Designing a nanobody against an antitoxin SocA-like protein

The target was an antitoxin SocA-like Panacea domain-containing protein from the Parcubacteria group, or possibly one domain of it.

Target sequence: MGKPMEDYRKDIDSVLLMYSVLRRLGSGEVGTFSQRLRSQKTQYLAQTFGISPAYDFNLYFRGPYSPSLAHDLFKLRTEKVEPKVENFTPEELENRFEKAASFLKEKSIRELELITTLHWLQTVAKLPKDAASKKLRVIKESNQEETTKAEAYVEELCQL

Starting nanobody, numbered sequentially along the chain: DVQLVESGGGLVQPGGSLRLSCAASGRTISRYLMGWFRQAPGKEREFVVAIEWDGLTYDAVSLEGRFTISRDNAKNTVYLQINSLRPEDTAVYYCASDGLRSSDTDDDTEWFRYWGQGTLVTVSS

A model of the two together, with the target as the first chain:
Amino acid sequence: MGKPMEDYRKDIDSVLLMYSVLRRLGSGEVGTFSQRLRSQKTQYLAQTFGISPAYDFNLYFRGPYSPSLAHDLFKLRTEKVEPKVENFTPEELENRFEKAASFLKEKSIRELELITTLHWLQTVAKLPKDAASKKLRVIKESNQEETTKAEAYVEELCQL
Amino acid sequence: DVQLVESGGGLVQPGGSLRLSCAASGRTISRYLMGWFRQAPGKEREFVVAIEWDGLTYDAVSLEGRFTISRDNAKNTVYLQINSLRPEDTAVYYCASDGLRSSDTDDDTEWFRYWGQGTLVTVSS
């Protein structure tokens, strides 16, 4: 019998921290497809910047997605939990938050999907960079311009 | 060309259950986002539930888990199980298939390109 893949009962303090971070980043809503996907990509990046608790992400049709994150966000919405929107006390963490916010600023869901998918392929699937980019082009039908931009952003993420 | 044909609608009692079917042709449903929408008289078409290629599902939060999507890849068919039916569930139910890239739209219908003709579910009042 296999080990459980994901436990929907994350520690409550971790769930509330995740929610606070997403709401400060302008995400955390789950009412529409675009809101759900943006919340997923935002959390993927927030934990990459080290400012949010880690969720397990697998690669799905629309890029990395965490069902346990979706469950937690739906529960918070259903229970009408209000976020604690406040800055991090340690200056180092608040600086990392500001870098994450800047990185996310004015990027479309399409761009975030490409960036997070390429990052996942390199860091979780452990593909060499050229193989990861080739796979991105196949599974996302990205053109050269989109792929080159995603590569540059993923390189930025890998220098954190 | 892609065709989606819904069936299984009808008249049901409040508290009852119903299973709708959507037979697809022209595309292999296991490779696409498939979903269900509904449109009550005089209202906008609204999202109900969707399933992706690997079985990940998306539910409308307001429907409180009463609607379950599943599929049979061998029959190229998607199902909608509706439980604990209420009079406000009376609507034409539409099957839909993915067609567009990710978008920042708040209109969930823009995520789907192909649509069936619909099947009517009436919950007696």

Every structure and binding effect described here was computed, not measured.

The first candidate was A50H+T105I. The binder's Ala50, in CDR2, had no lasting partner, while Thr105, in CDR3, hydrogen-bonded through its backbone to target Ser34. The pair scored far below the start. His50 reached target Phe33 and Arg36, but Ile105 lost the Ser34 bond, which may have outweighed that gain.

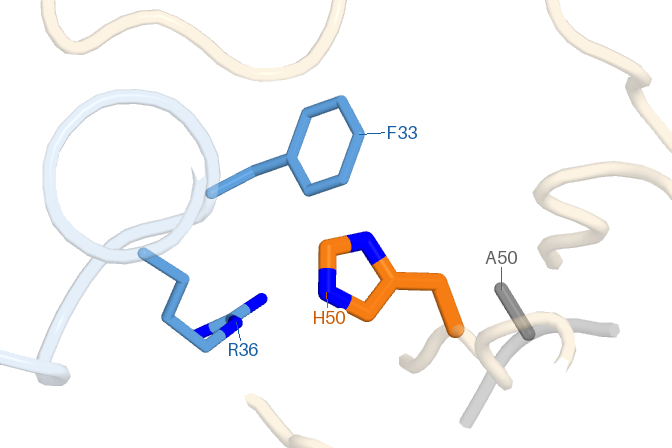
A50H beside target Phe33 and Arg36, with the old side chain gray, the new one orange and target residues blue. Throughout, dashed lines are the polar contacts of just the one model drawn; the text goes by what most predictions agree on, which may be fewer bonds.

Next came D98E, at a CDR3 aspartate that lay against target Phe61 and formed a salt bridge with Arg62. The swap was predicted to diminish binding. Glu98 kept the bridge, but the nanobody shifted, and its Asp104 and Thr105 lost their polar links to target Arg38, Ile109 and Ser34, a likely source of the penalty.

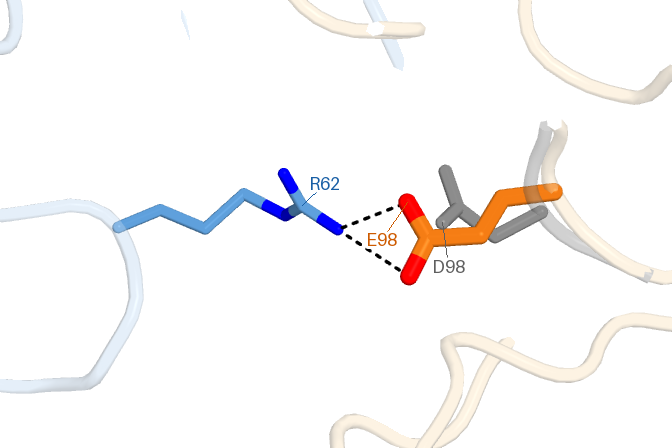
D98E near target Arg62, with the old binder laid onto the new pose.

L56K+D108I changed Leu56 in CDR2, which touched target Tyr65 and Pro67, and Asp108 in CDR3, which touched target Thr32 and Phe33 and hydrogen-bonded to the latter's backbone. Together they were predicted to destabilize the complex greatly. No reliable docking emerged, though isoleucine's side chain could not have supplied that bond.

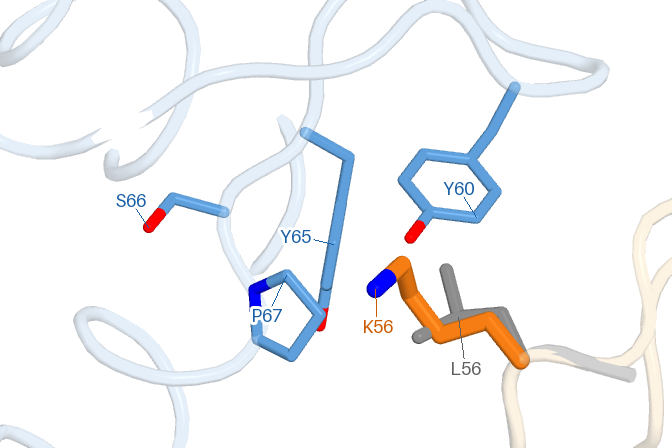
L56K on the earlier pose, near target Tyr65 and Pro67.

In Y32R+Y58R, the binder's Tyr32, in CDR1, had no regular contact, and Tyr58, in CDR2, rested on target Phe33 and Tyr65. This candidate scored above the start and became the running best. Arg32 now met target Phe61, and binder Asp54 hydrogen-bonded to target Tyr65. Those gains perhaps offset placing Arg58 near the positive charge of target Arg36.

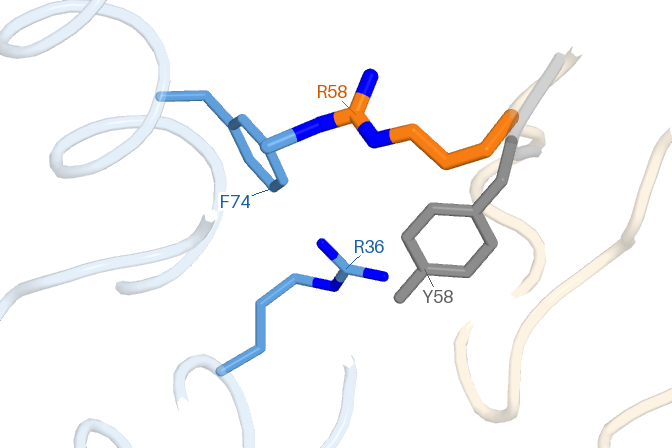
Y58R near target Arg36 and Phe74, with the old binder laid onto the new pose.

L56V+R58I replaced that same Arg58, along with Leu56, which now touched target Phe74. The swaps were predicted to diminish binding. Ile58 leaned on target Arg36 and Phe74 without charge repulsion, but the shorter Val56 fell out of contact, possibly the greater cost.

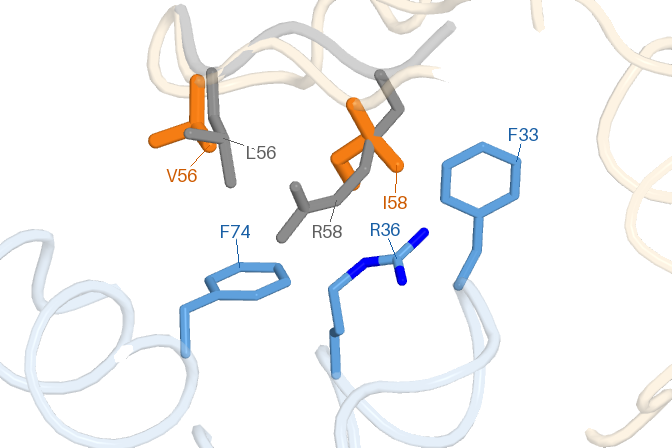
L56V+R58I with target Phe33, Arg36 and Phe74.

L33W enlarged a CDR1 leucine that sat against target Phe33. It scored far below the running best. The nanobody could not be placed with confidence, so crowding by the bulky indole ring was only a guess.

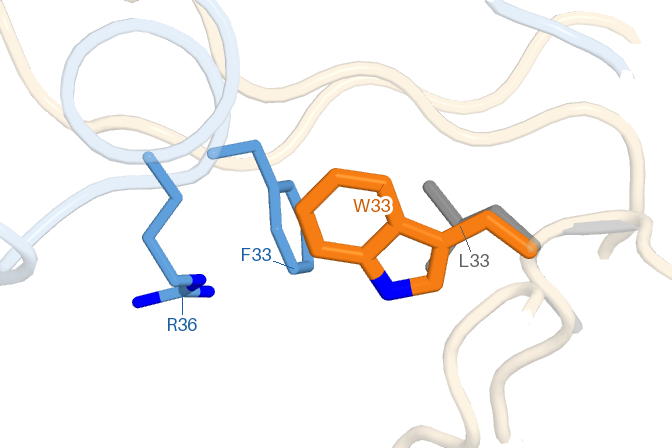
L33W on the earlier pose, beside target Phe33 and Arg36.

S103G+F112Q altered two CDR3 residues: Ser103 grazed target Ser34 and Ile109, and Phe112 pressed against target Phe33. The pair was predicted to diminish binding sharply. There was no trustworthy structure to inspect, but a lost aromatic contact or a floppier loop could have been responsible.

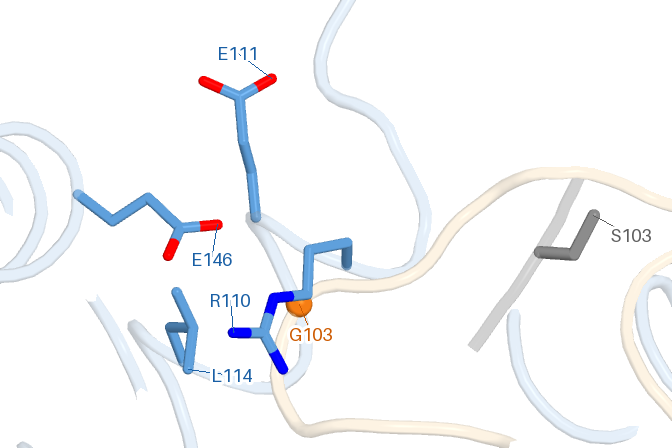
S103G on the earlier pose, with target Arg110, Glu111, Leu114 and Glu146.

S102H+S103T changed that lightly engaged Ser103 and its neighbor Ser102, which hydrogen-bonded to target Glu113 and the Arg110 backbone. Predicted binding was essentially unchanged, and the running best stayed. His102 kept the Glu113 bond and lay against target Ile109 and Arg110, while Thr103 lacked a steady partner. Gains and losses apparently balanced.

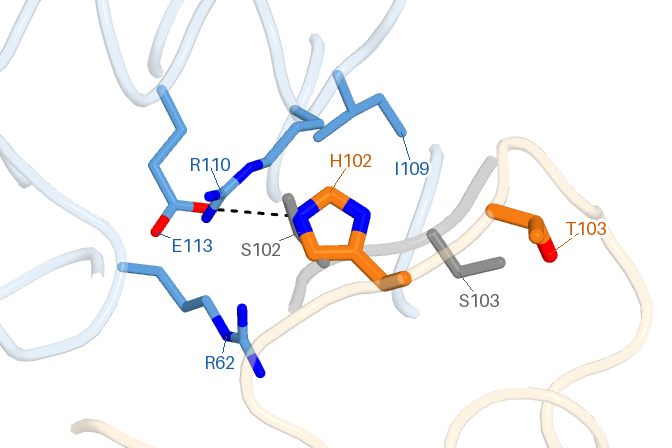
S102H+S103T among target Arg62, Ile109, Arg110 and Glu113.

D98E then returned, in a binder whose Asp98 held only the salt bridge to target Arg62. This time it was predicted to boost binding, and it was carried forward. Glu98 kept the bridge and also nestled against target Phe61 and Arg62. Its extra methylene probably supplied useful reach once Y32R+Y58R was in place: one swap had opposite effects in two backgrounds.

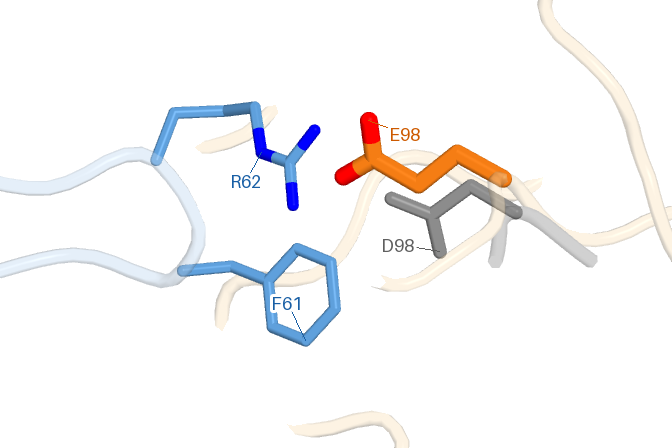
D98E beside target Phe61 and Arg62.

F112H changed just the binder's Phe112, still resting on target Phe33. The result scored far below the running best and had no dependable binding geometry. A smaller, more polar ring presumably made a poor partner for the target's phenyl group.

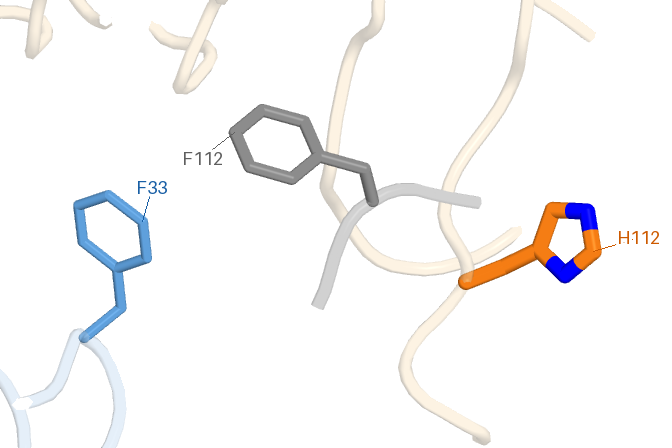
F112H on the earlier pose, beside target Phe33.

D108S shortened the binder aspartate that touched target Thr32 and Phe33 and bonded to the Phe33 backbone. This alone was predicted to destabilize the complex severely. The docking became uncertain, suggesting that serine's hydroxyl could not stand in for the carboxylate.

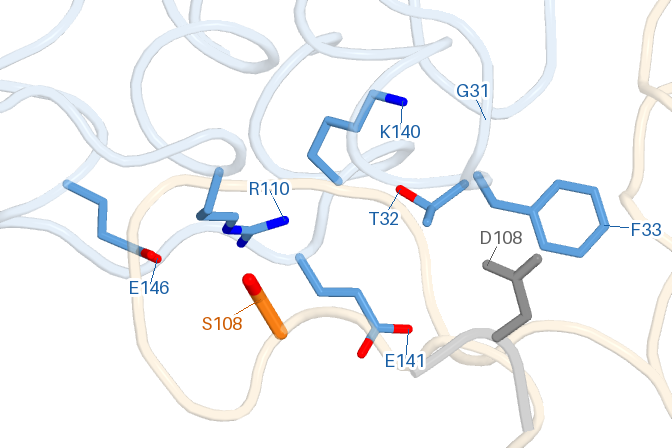
D108S on the earlier pose, with target residues including Gly31, Thr32 and Phe33.

L33W came up again, now alongside Glu98, with binder Leu33 still against target Phe33. Once more it scored far below the running best. Here Trp33 did contact target Phe33 and Arg36, but binder Arg31, Glu52 and Asp54 each lost an interaction, as though the larger ring had unsettled its surroundings.

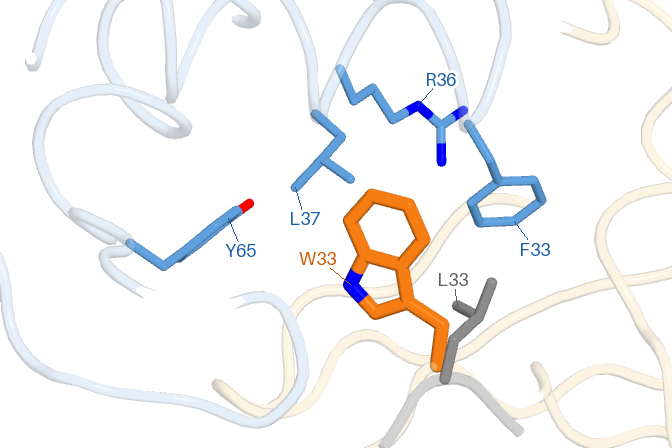
L33W among target Phe33, Arg36, Leu37 and Tyr65.

R58H+W111L replaced Arg58, near target Arg36 and Phe74, and Trp111 in CDR3, which covered target Phe33, Ser34 and Leu37. The combination was predicted to diminish binding greatly. His58 met target Phe33 and Tyr65, Leu111 retained only Phe33, and the nanobody moved, breaking its Arg27 salt bridge to target Glu141. Leucine may have been too small, though either swap could have contributed.

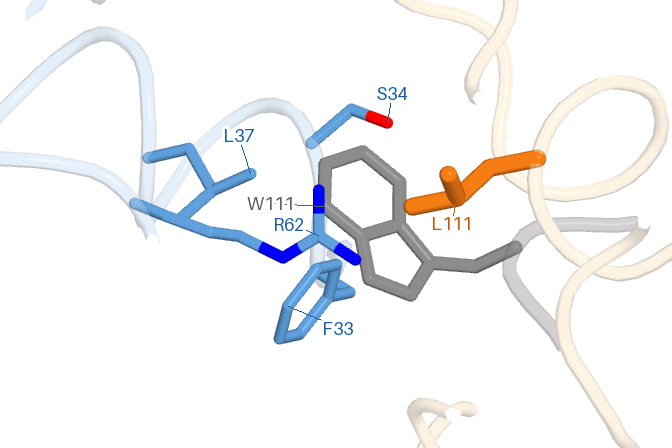
W111L with target Phe33, Ser34, Leu37 and Arg62.

G99S+R101D lay within CDR3. The Gly99 backbone bonded to target Arg62, while Arg101 paired with target Glu146 and lay along the like-charged Arg110. The candidate scored far below the running best. Ser99 only brushed Arg62, and Asp101 found no partner, so the lost hydrogen bond and salt bridge were likely causes.

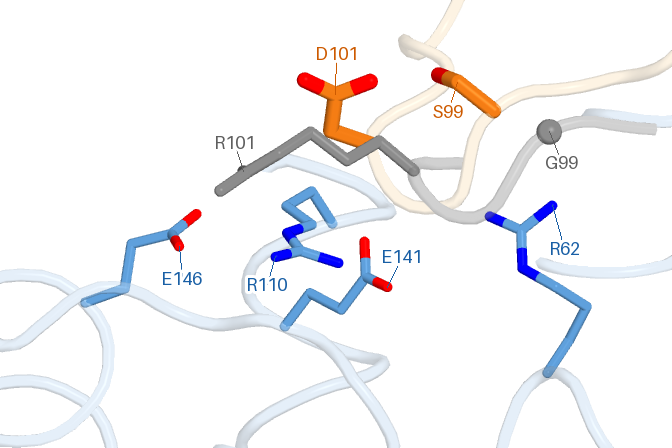
G99S+R101D with target Arg62, Arg110, Glu141 and Glu146.

In the same loop, S102R+D106L replaced Ser102, which touched target Arg62 and bonded to Glu113, and Asp106, which bonded to target Thr32. These swaps were predicted to destabilize the complex heavily. No convincing arrangement appeared. An arginine among the target's own arginines might have been repelled, and leucine offered no side-chain hydrogen bond.

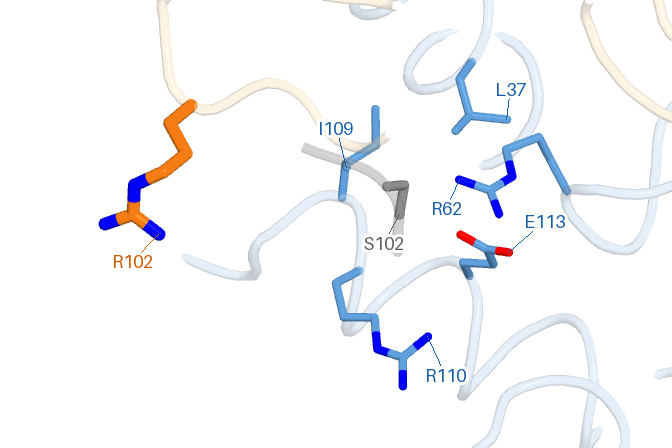
S102R on the earlier pose, near target Arg62, Arg110 and Glu113.

R31H+W111Y involved Arg31 in CDR1, which touched target Tyr60 and bonded to the backbones of Leu59 and Phe61, and Trp111, still over target Phe33, Ser34 and Leu37. The pair was predicted to stabilize the complex and became the running best. His31 merely skimmed Phe61, but Tyr111 kept Phe33 and Leu37. The binder's framework Phe47 and CDR2 Ala50 joined in around Phe33, and its Trp53 reached Leu37. A slimmer aromatic may have allowed closer packing, although neither swap was tested alone.

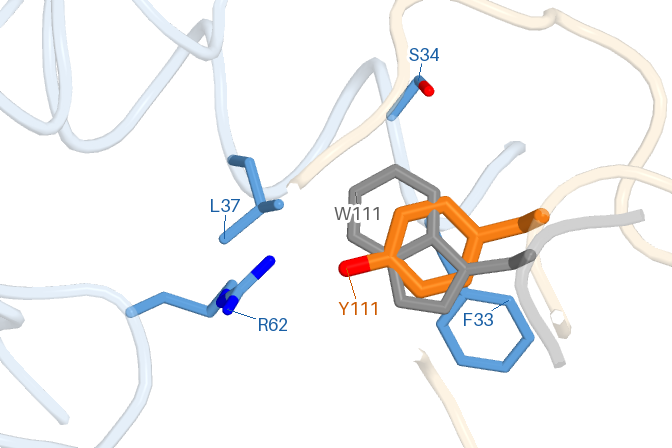
W111Y with target Phe33, Ser34, Leu37 and Arg62.

S103D put a charge where binder Ser103 lightly touched target Ser34 and Ile109. It scored far below the running best. Asp103 still grazed Ile109, so its own contacts explained little. Binder Leu100 and Ser102 lost interactions with target Arg62, hinting at a distorted loop.

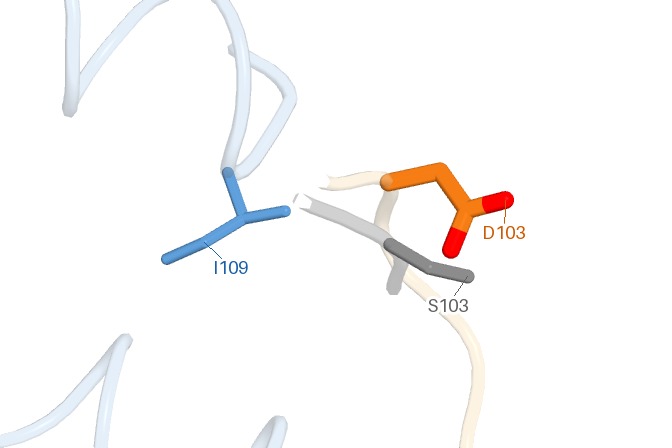
S103D beside target Ile109.

R27I+F112L changed the CDR1 arginine paired with target Glu141 and the CDR3 phenylalanine on target Phe33. It was predicted to diminish binding steeply, leaving no credible placement. Removing the salt bridge may have mattered, and every candidate lacking Phe112 had fared similarly.

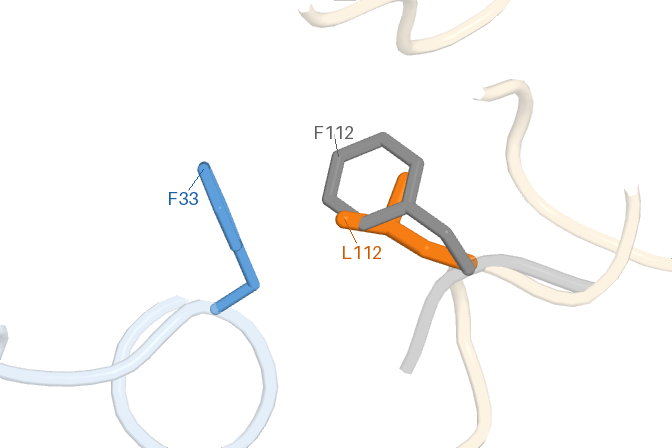
F112L on the earlier pose, beside target Phe33.

The best design overall carried R31H+Y32R+Y58R+D98E+W111Y. It scored far above the start, with a confidently predicted interface.

Final sequence: DVQLVESGGGLVQPGGSLRLSCAASGRTISHRLMGWFRQAPGKEREFVVAIEWDGLTRDAVSLEGRFTISRDNAKNTVYLQINSLRPEDTAVYYCASEGLRSSDTDDDTEYFRYWGQGTLVTVSS

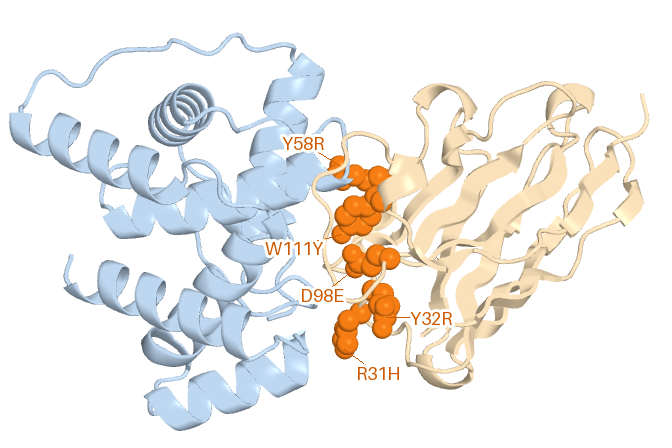
The final complex, with the target pale blue, the binder pale orange and side chains that differ from the start as orange spheres.

What did this target want from a binder? The predictions favored a snug hydrophobic cluster around target Phe33, built from binder Leu33, Phe47, Ala50, Trp53, Tyr111 and Phe112, with Asp108 holding the target's backbone. At target Phe61 and Arg62, they favored binder Glu98, though only after Arg32 and Arg58 had arrived. The preferred design also kept complementary polar groups, pairing binder Arg27, Arg101, Ser102 and Asp104 with target Glu141, Glu146, Glu113 and Arg38, respectively.

On the binder, the predictions argued most directly against tryptophan at 33, aspartate at 103, serine at 108 and histidine at 112. Less certainly, because the swaps came in pairs, they favored keeping an aromatic ring at 111, positive charges at 27 and 101, and the backbone hydrogen bonds that tied CDR3 to the target.